D76 of the target, deoxyhypusine hydroxylase, is an acidic residue on a helix, where side chains from two loops of the starting nanobody meet. Every structure and outcome described here is predicted, and none rests on a binding measurement.

Target sequence: MVTEQEVDSIGQRLVDPLQPLQARFRALFTLRGLGGPSAIAWISRAFKDDSALLKHELAYCLGQMQDTRAIPVLVDVLRDTHQEPMVRHEAGEALGAIGNPEVLELLKQYSTDPVVEHVEIAVGLYN

Starting binder: EVQLLESGGGEVQPGGSLRLSCAASGFTFENYYMSWYRQAPGKQREWVSTINILDNTYYAESVKGRFTISRDNAKNTLYLQMSSLRAEDTAVYYCATATTALNPTDPNEYDYWGQGTLVTVKP

Folding the sequences together gives this model.
Amino acid sequence: MVTEQEVDSIGQRLVDPLQPLQARFRALFTLRGLGGPSAIAWISRAFKDDSALLKHELAYCLGQMQDTRAIPVLVDVLRDTHQEPMVRHEAGEALGAIGNPEVLELLKQYSTDPVVEHVEIAVGLYN
Amino acid sequence: EVQLLESGGGEVQPGGSLRLSCAASGFTFENYYMSWYRQAPGKQREWVSTINILDNTYYAESVKGRFTISRDNAKNTLYLQMSSLRAEDTAVYYCATATTALNPTDPNEYDYWGQGTLVTVKP
């Protein structure tokens, strides 16, 4: 099967801003398909990128993976008031798709933020 | 094997400065949450600061504006720059790490801990 070194090679391509964006997206979709903690860690690290399009797709893919290990980075993205609003919104939707009760308690501290309030209602419906 | 080795502790006068270092090995450093904790004599371990995998930084209210957490991924080293030190900052300082830390102020979230370095602020 896929080795840890092979996952790391794919992750390195994802986080490398010198790689063509198309190649970075392919790395992302490969990591989504592989799953597991290493894939999630590499996807999570890529939120440091300057591309709002890439970052939006990171959050979307993490939501699709349905792995609760993605929750901490999605919360970090959502709480980052300097992050692109579209990326924060998608992180909120990914958190709603995963649906974890602990997330609801964490999101209550952001109850006045329109993005967080919308996500909090969605997470509450899944509980 | 994961190892965390703190250094840079010592004695300092009130108002002084110190920089703590935590040398890390055995894991992909930039994929981990890193935190500083401290424990004063007779007290519980207290959260000080966190840097997450996005390099966003968070601080306990008691140290905000005086302490700065940072890291150097090329050197696998976490730092805590402490300034305007006070007697109540006297403690053993620990670094800790985890791949996931939903609540970074909860020490049970951290998988690995250093042995600590003593900071003494003279009265």

Numbering runs sequentially along each chain, with no antibody scheme. Each variant is built on and compared with the baseline, the best design so far.

## N31→G and D55→T

Binder N31, in CDR1, rests against target A41, while binder D55, in CDR2, forms a salt bridge with target K48. Together, N31→G and D55→T render the binder less potent in prediction. The variant cannot be placed reliably on the target. Glycine has no side chain and threonine no charge, so either edit could be responsible.

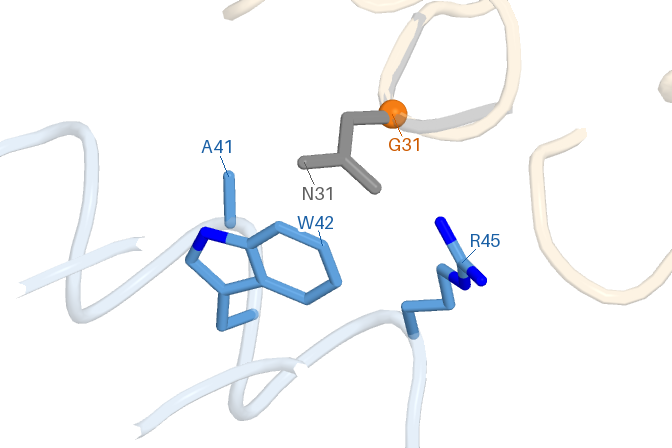
N31→G is laid onto the earlier design's pose near target A41, W42 and R45, with the old side chain gray, the new residue orange and target residues blue. Here and below, any dashes link polar atoms that lie close in one sampled model; the discussion ignores those that don't recur across predictions.

## T100→S

T100→S removes a methyl group from a CDR3 residue that lies against target P72. In the modelled complex, the variant binds about as favorably as the baseline, which stays. Serine still meets P72, suggesting that the methyl adds little.

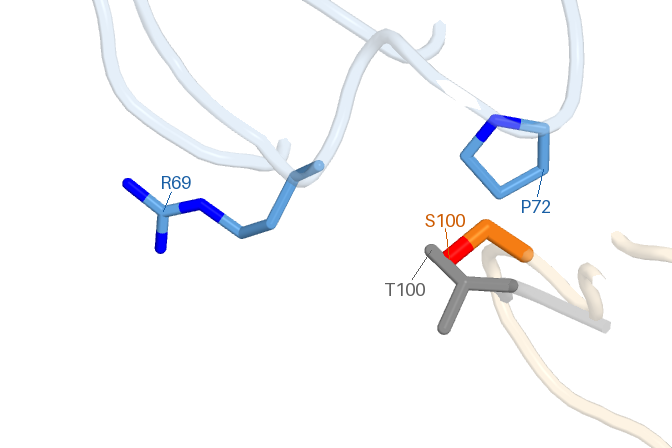
T100→S is shown with target R69 and P72.

## I53→L

Next is I53→L, in CDR2, where isoleucine contacts target S44 and V73. Binding holds roughly steady, per the model, and the baseline is unchanged. Leucine only grazes target A41, S44 and K48, but its similar size and hydrophobicity may make it an adequate substitute.

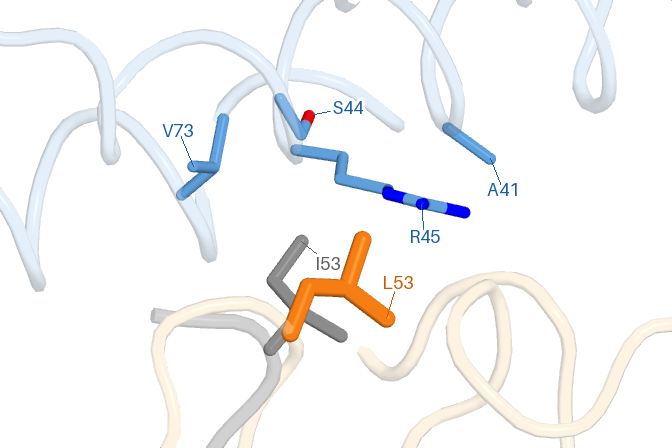
I53→L is shown with target A41, S44, R45 and V73.

## N52→D

Binder N52, in CDR2, lies against target D76 and hydrogen-bonds to it. On the prediction, I'd call N52→D a loser for binding. No reliable bound arrangement emerges. The likely trouble is that an amide able to donate a hydrogen bond becomes a negative charge facing another.

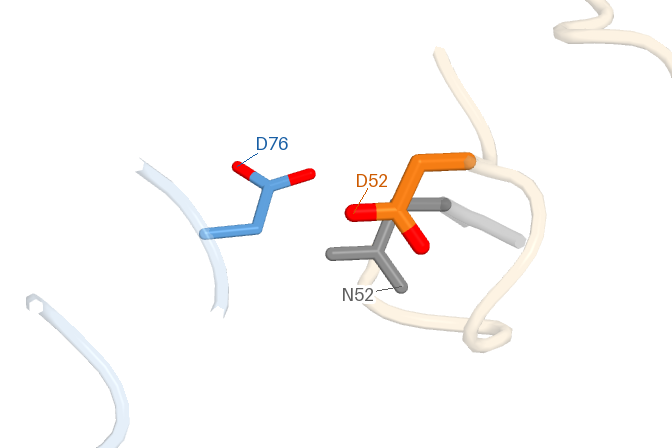
N52→D is shown with target D76.

## D55→K and A101→L

D55→K reverses the charge paired with target K48, and A101→L enlarges a CDR3 residue that just brushes target P72. The pair compromises predicted affinity, and the binder's placement becomes uncertain. Repulsion between the lysines is plausible, but its effect cannot be separated from the leucine's.

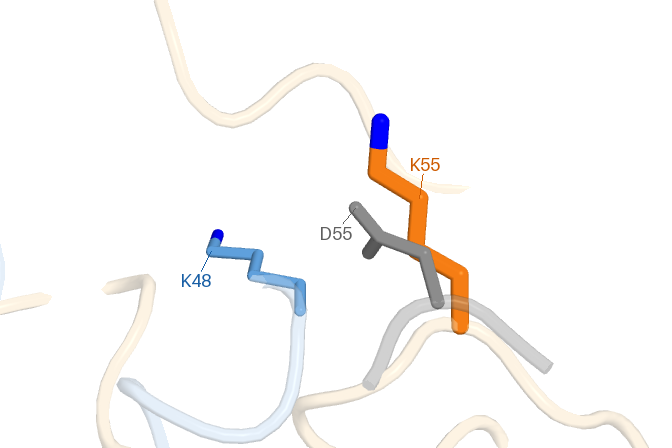
D55→K is shown with target K48.

## T100→F

T100→F puts an aromatic ring in place of the threonine beside target P72. It renders the binder far more potent in prediction and becomes the baseline. The binder shifts, and F100 lies against target P37, I40, A41 and R69. Binder L102 picks up target P72, while binder N31 leaves target A41. The ring probably buries nonpolar surface beyond the reach of threonine or serine.

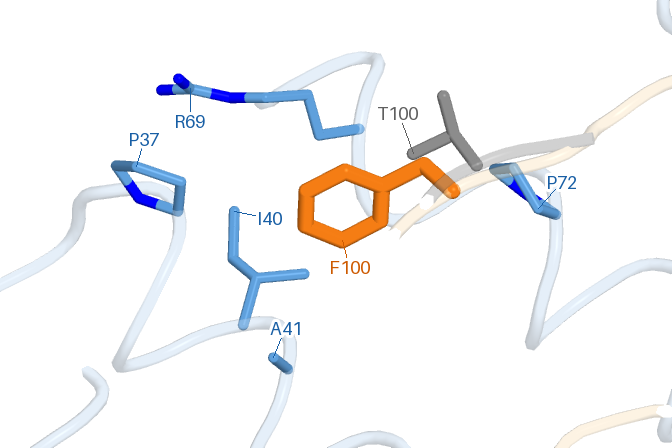
T100→F is shown with target P37, I40, A41, R69 and P72.

## Y33→K

Binder Y33, in CDR1, presses on target D76 and hydrogen-bonds to it. In the computed complex, the Y33→K variant binds about as well as the baseline and is not carried forward. Lysine forms a salt bridge with D76, and binder F100 loses target A41. The charge pair may roughly repay the loss of the ring.

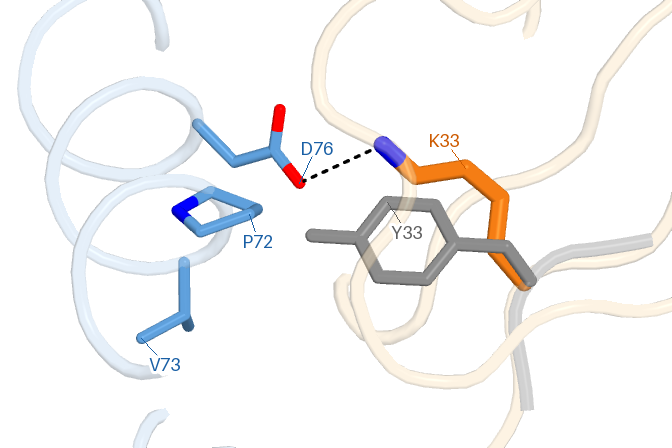
Y33→K is shown with target P72, V73 and D76.

## I53→R

I53→R brings a long, charged side chain to the spot against target S44 and V73. Binding drops sharply, per the model. Arginine only skims target K48, P72 and D76. The binder moves: its L54 gains target V73, its F100 trades target P37 for P72 and V75, and its T28 and N31 lose target W42 and R45, respectively. This position seems to prefer a compact hydrophobe.

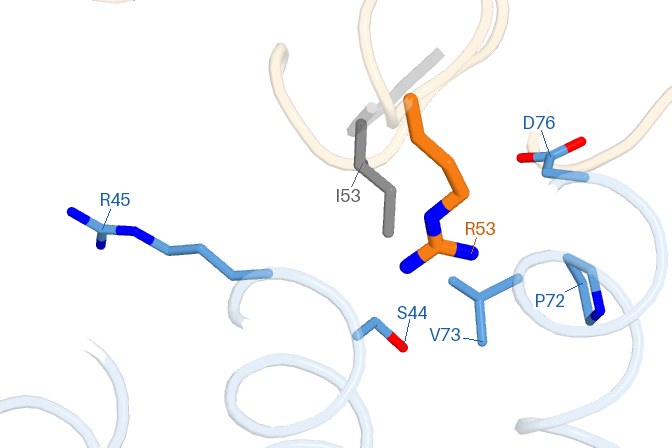
I53→R is shown with target S44, R45, P72, V73 and D76.

## E30→L

Binder E30, in CDR1, lies along target R45 and forms a salt bridge with it. I'd call E30→L a heavy loser for predicted binding. Leucine still touches R45 but cannot pair with its charge. The binder resettles, gaining some contacts but losing packing from its N31, Y33 and F100 to target R45, D76 and P37, respectively. The arginine probably needs an acidic partner.

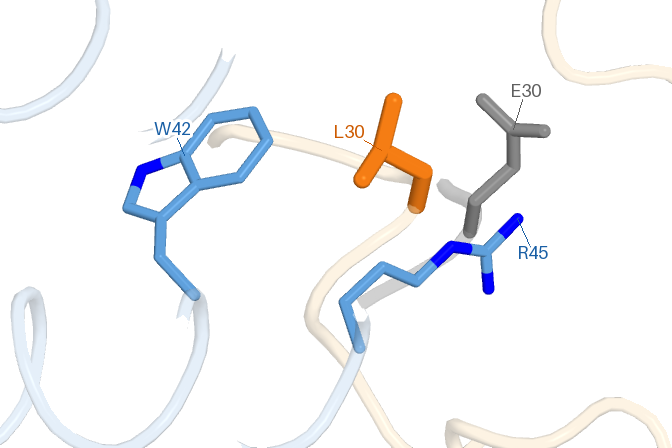
E30→L is shown with target W42 and R45.

## I53→L and T99→E

I53→L changes the residue against target S44 and V73, and T99→E changes a CDR3 residue that hardly reaches target A41. The pair greatly boosts predicted affinity, and both edits enter the baseline. Binder L53 keeps target S44, binder E99 settles against target A41, and binder N31 gains target W42. Glutamate's longer reach may help, but I53→L was neutral on a different baseline, so neither edit can take sole credit.

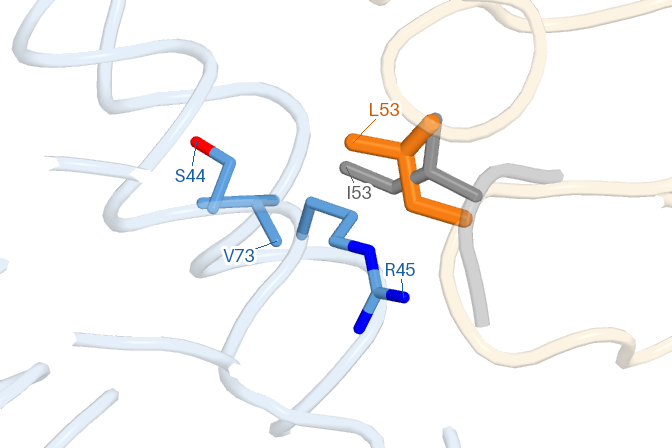
I53→L is shown with target S44, R45 and V73.

## F100→T

F100→T removes the ring that contacts target P37, I40, A41 and R69. It renders the binder far less potent in the model. Threonine makes only glancing contact with P37 and R69, and binder contacts with target R45 and D80 are among those lost. This supports the idea that position 100 needs bulk.

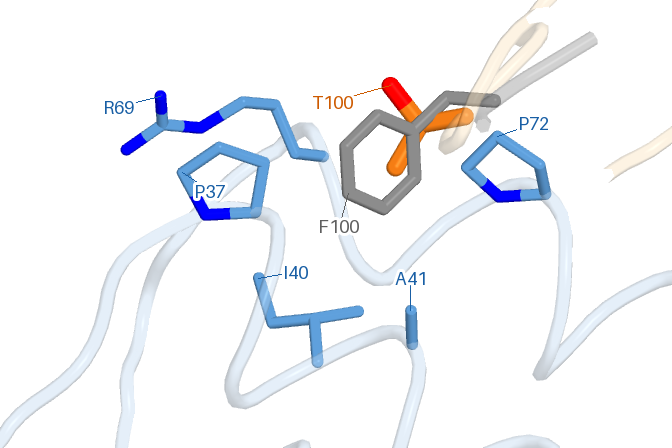
F100→T is shown with target P37, I40, A41, R69 and P72.

## N31→D

Binder N31 now rests on target W42 and R45. In the modelled complex, the N31→D variant binds more favorably than the baseline and replaces it. Aspartate forms a salt bridge with R45, the likely source of the gain. As the binder shifts, its Y33 adds a hydrogen bond to the backbone of target P72, and its L53 moves from target S44 to P72 and V73. Binder T28 and E99 give up target W42 and A41.

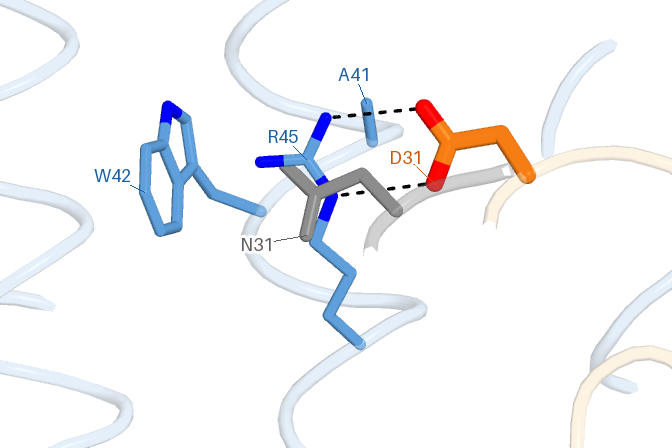
N31→D is shown with target A41, W42 and R45.

## L102→E

Binder L102, in CDR3, sits against target E102 and makes a backbone hydrogen bond to target R79. With L102→E, binding drops, per the model. The hydrogen bond survives, but the new carboxylate lies close to target E102, and the two probably repel.

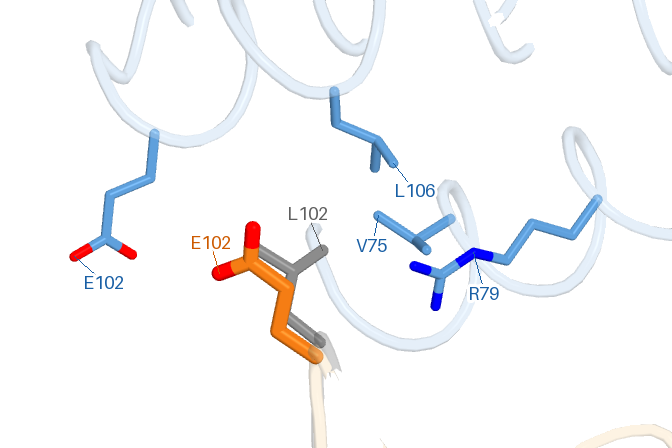
L102→E is shown with target V75, R79, E102 and L106.

## Y33→W

Binder Y33 now hydrogen-bonds to both target D76 and the backbone of target P72. Going by the prediction, I'd call Y33→W a loser by a wide margin. Tryptophan keeps the D76 contacts but loses the P72 bond, and binder F100 comes off target V75. The larger ring, which lacks a hydroxyl, may fit poorly against this helix.

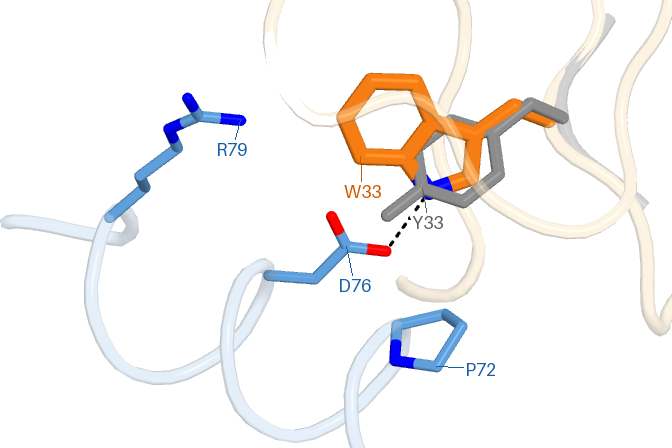
Y33→W is shown with target P72, D76 and R79.

## L102→D

L102→D puts a short acid in place of the leucine beside target E102 and R79. The edit severely compromises predicted affinity. Aspartate keeps the backbone hydrogen bond and even adds a salt bridge to R79. That apparently cannot make up for losing leucine's packing next to an acidic target residue.

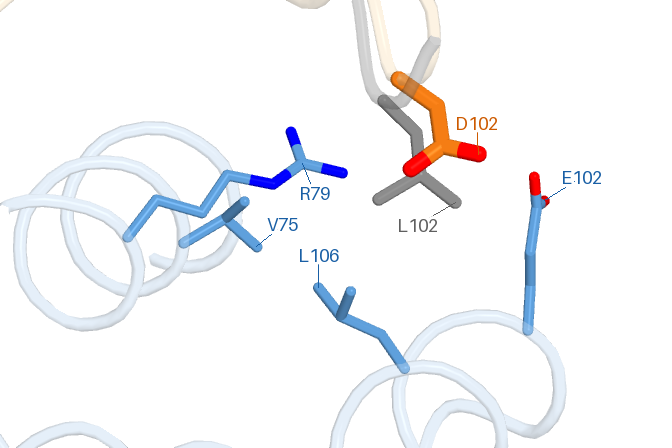
L102→D is shown with target V75, R79, E102 and L106.

## L54→F

Binder L54, in CDR2, nestles among target F47, D76 and V77. L54→F is predicted to render the binder far less potent. The ring keeps those neighbors and adds target V73, but the binder shifts: its L53 loses target P72 and V73, and its CDR1 contacts rearrange around target R45 and K48. The extra bulk seems to displace good packing next door.

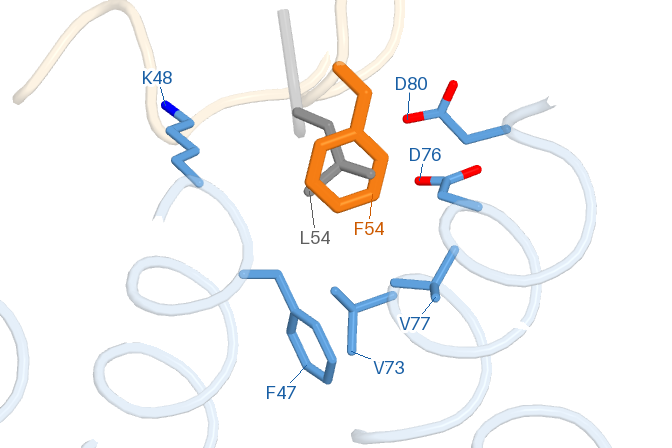
L54→F is shown with target F47, K48, V73, D76, V77 and D80.

## A101→W

Binder A101 now lies just within reach of target R79. In the computed complex, the A101→W variant binds far less favorably than the baseline. Tryptophan likewise only brushes R79, so the contacts do not explain the loss.

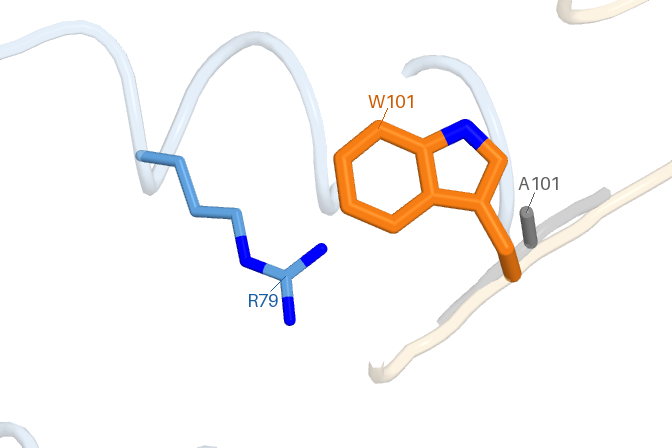
A101→W is shown with target R79.

## What the target wants

The best design carries N31→D, I53→L, T99→E and T100→F. It is predicted to bind far better than the start, and its interface is modelled with confidence.

Final binder: EVQLLESGGGEVQPGGSLRLSCAASGFTFEDYYMSWYRQAPGKQREWVSTINLLDNTYYAESVKGRFTISRDNAKNTLYLQMSSLRAEDTAVYYCATAEFALNPTDPNEYDYWGQGTLVTVKP

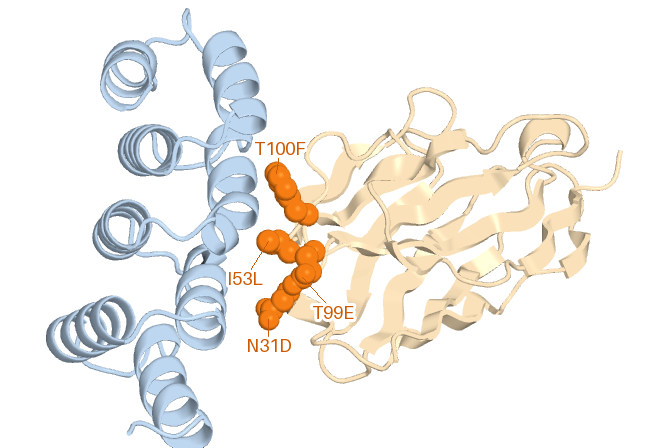
The final complex is shown with the target pale blue, the binder pale orange and the side chains that differ from the start as orange spheres.

The predictions favor a large hydrophobic ring at binder position 100, where phenylalanine ends up against target I71, P72 and V75. They favor medium aliphatic side chains at binder 53 and 54, covering target F47, P72, V73 and V77, and leucine at binder 102.

Around that packing, they favor acids at binder 30 and 31, facing target R45. Binder D55 pairs with target K48, though it is never edited alone. Target D76 is best met by hydrogen-bond donors: asparagine at binder 52 and tyrosine at 33, where lysine is tolerated on an earlier baseline.

The predictions argue against acids at binder 52 or 102, arginine at 53, leucine at 30, a small residue at 100, and larger aromatic side chains at 33, 54 or 101. An added contact or salt bridge is not enough when it costs the fit already in place.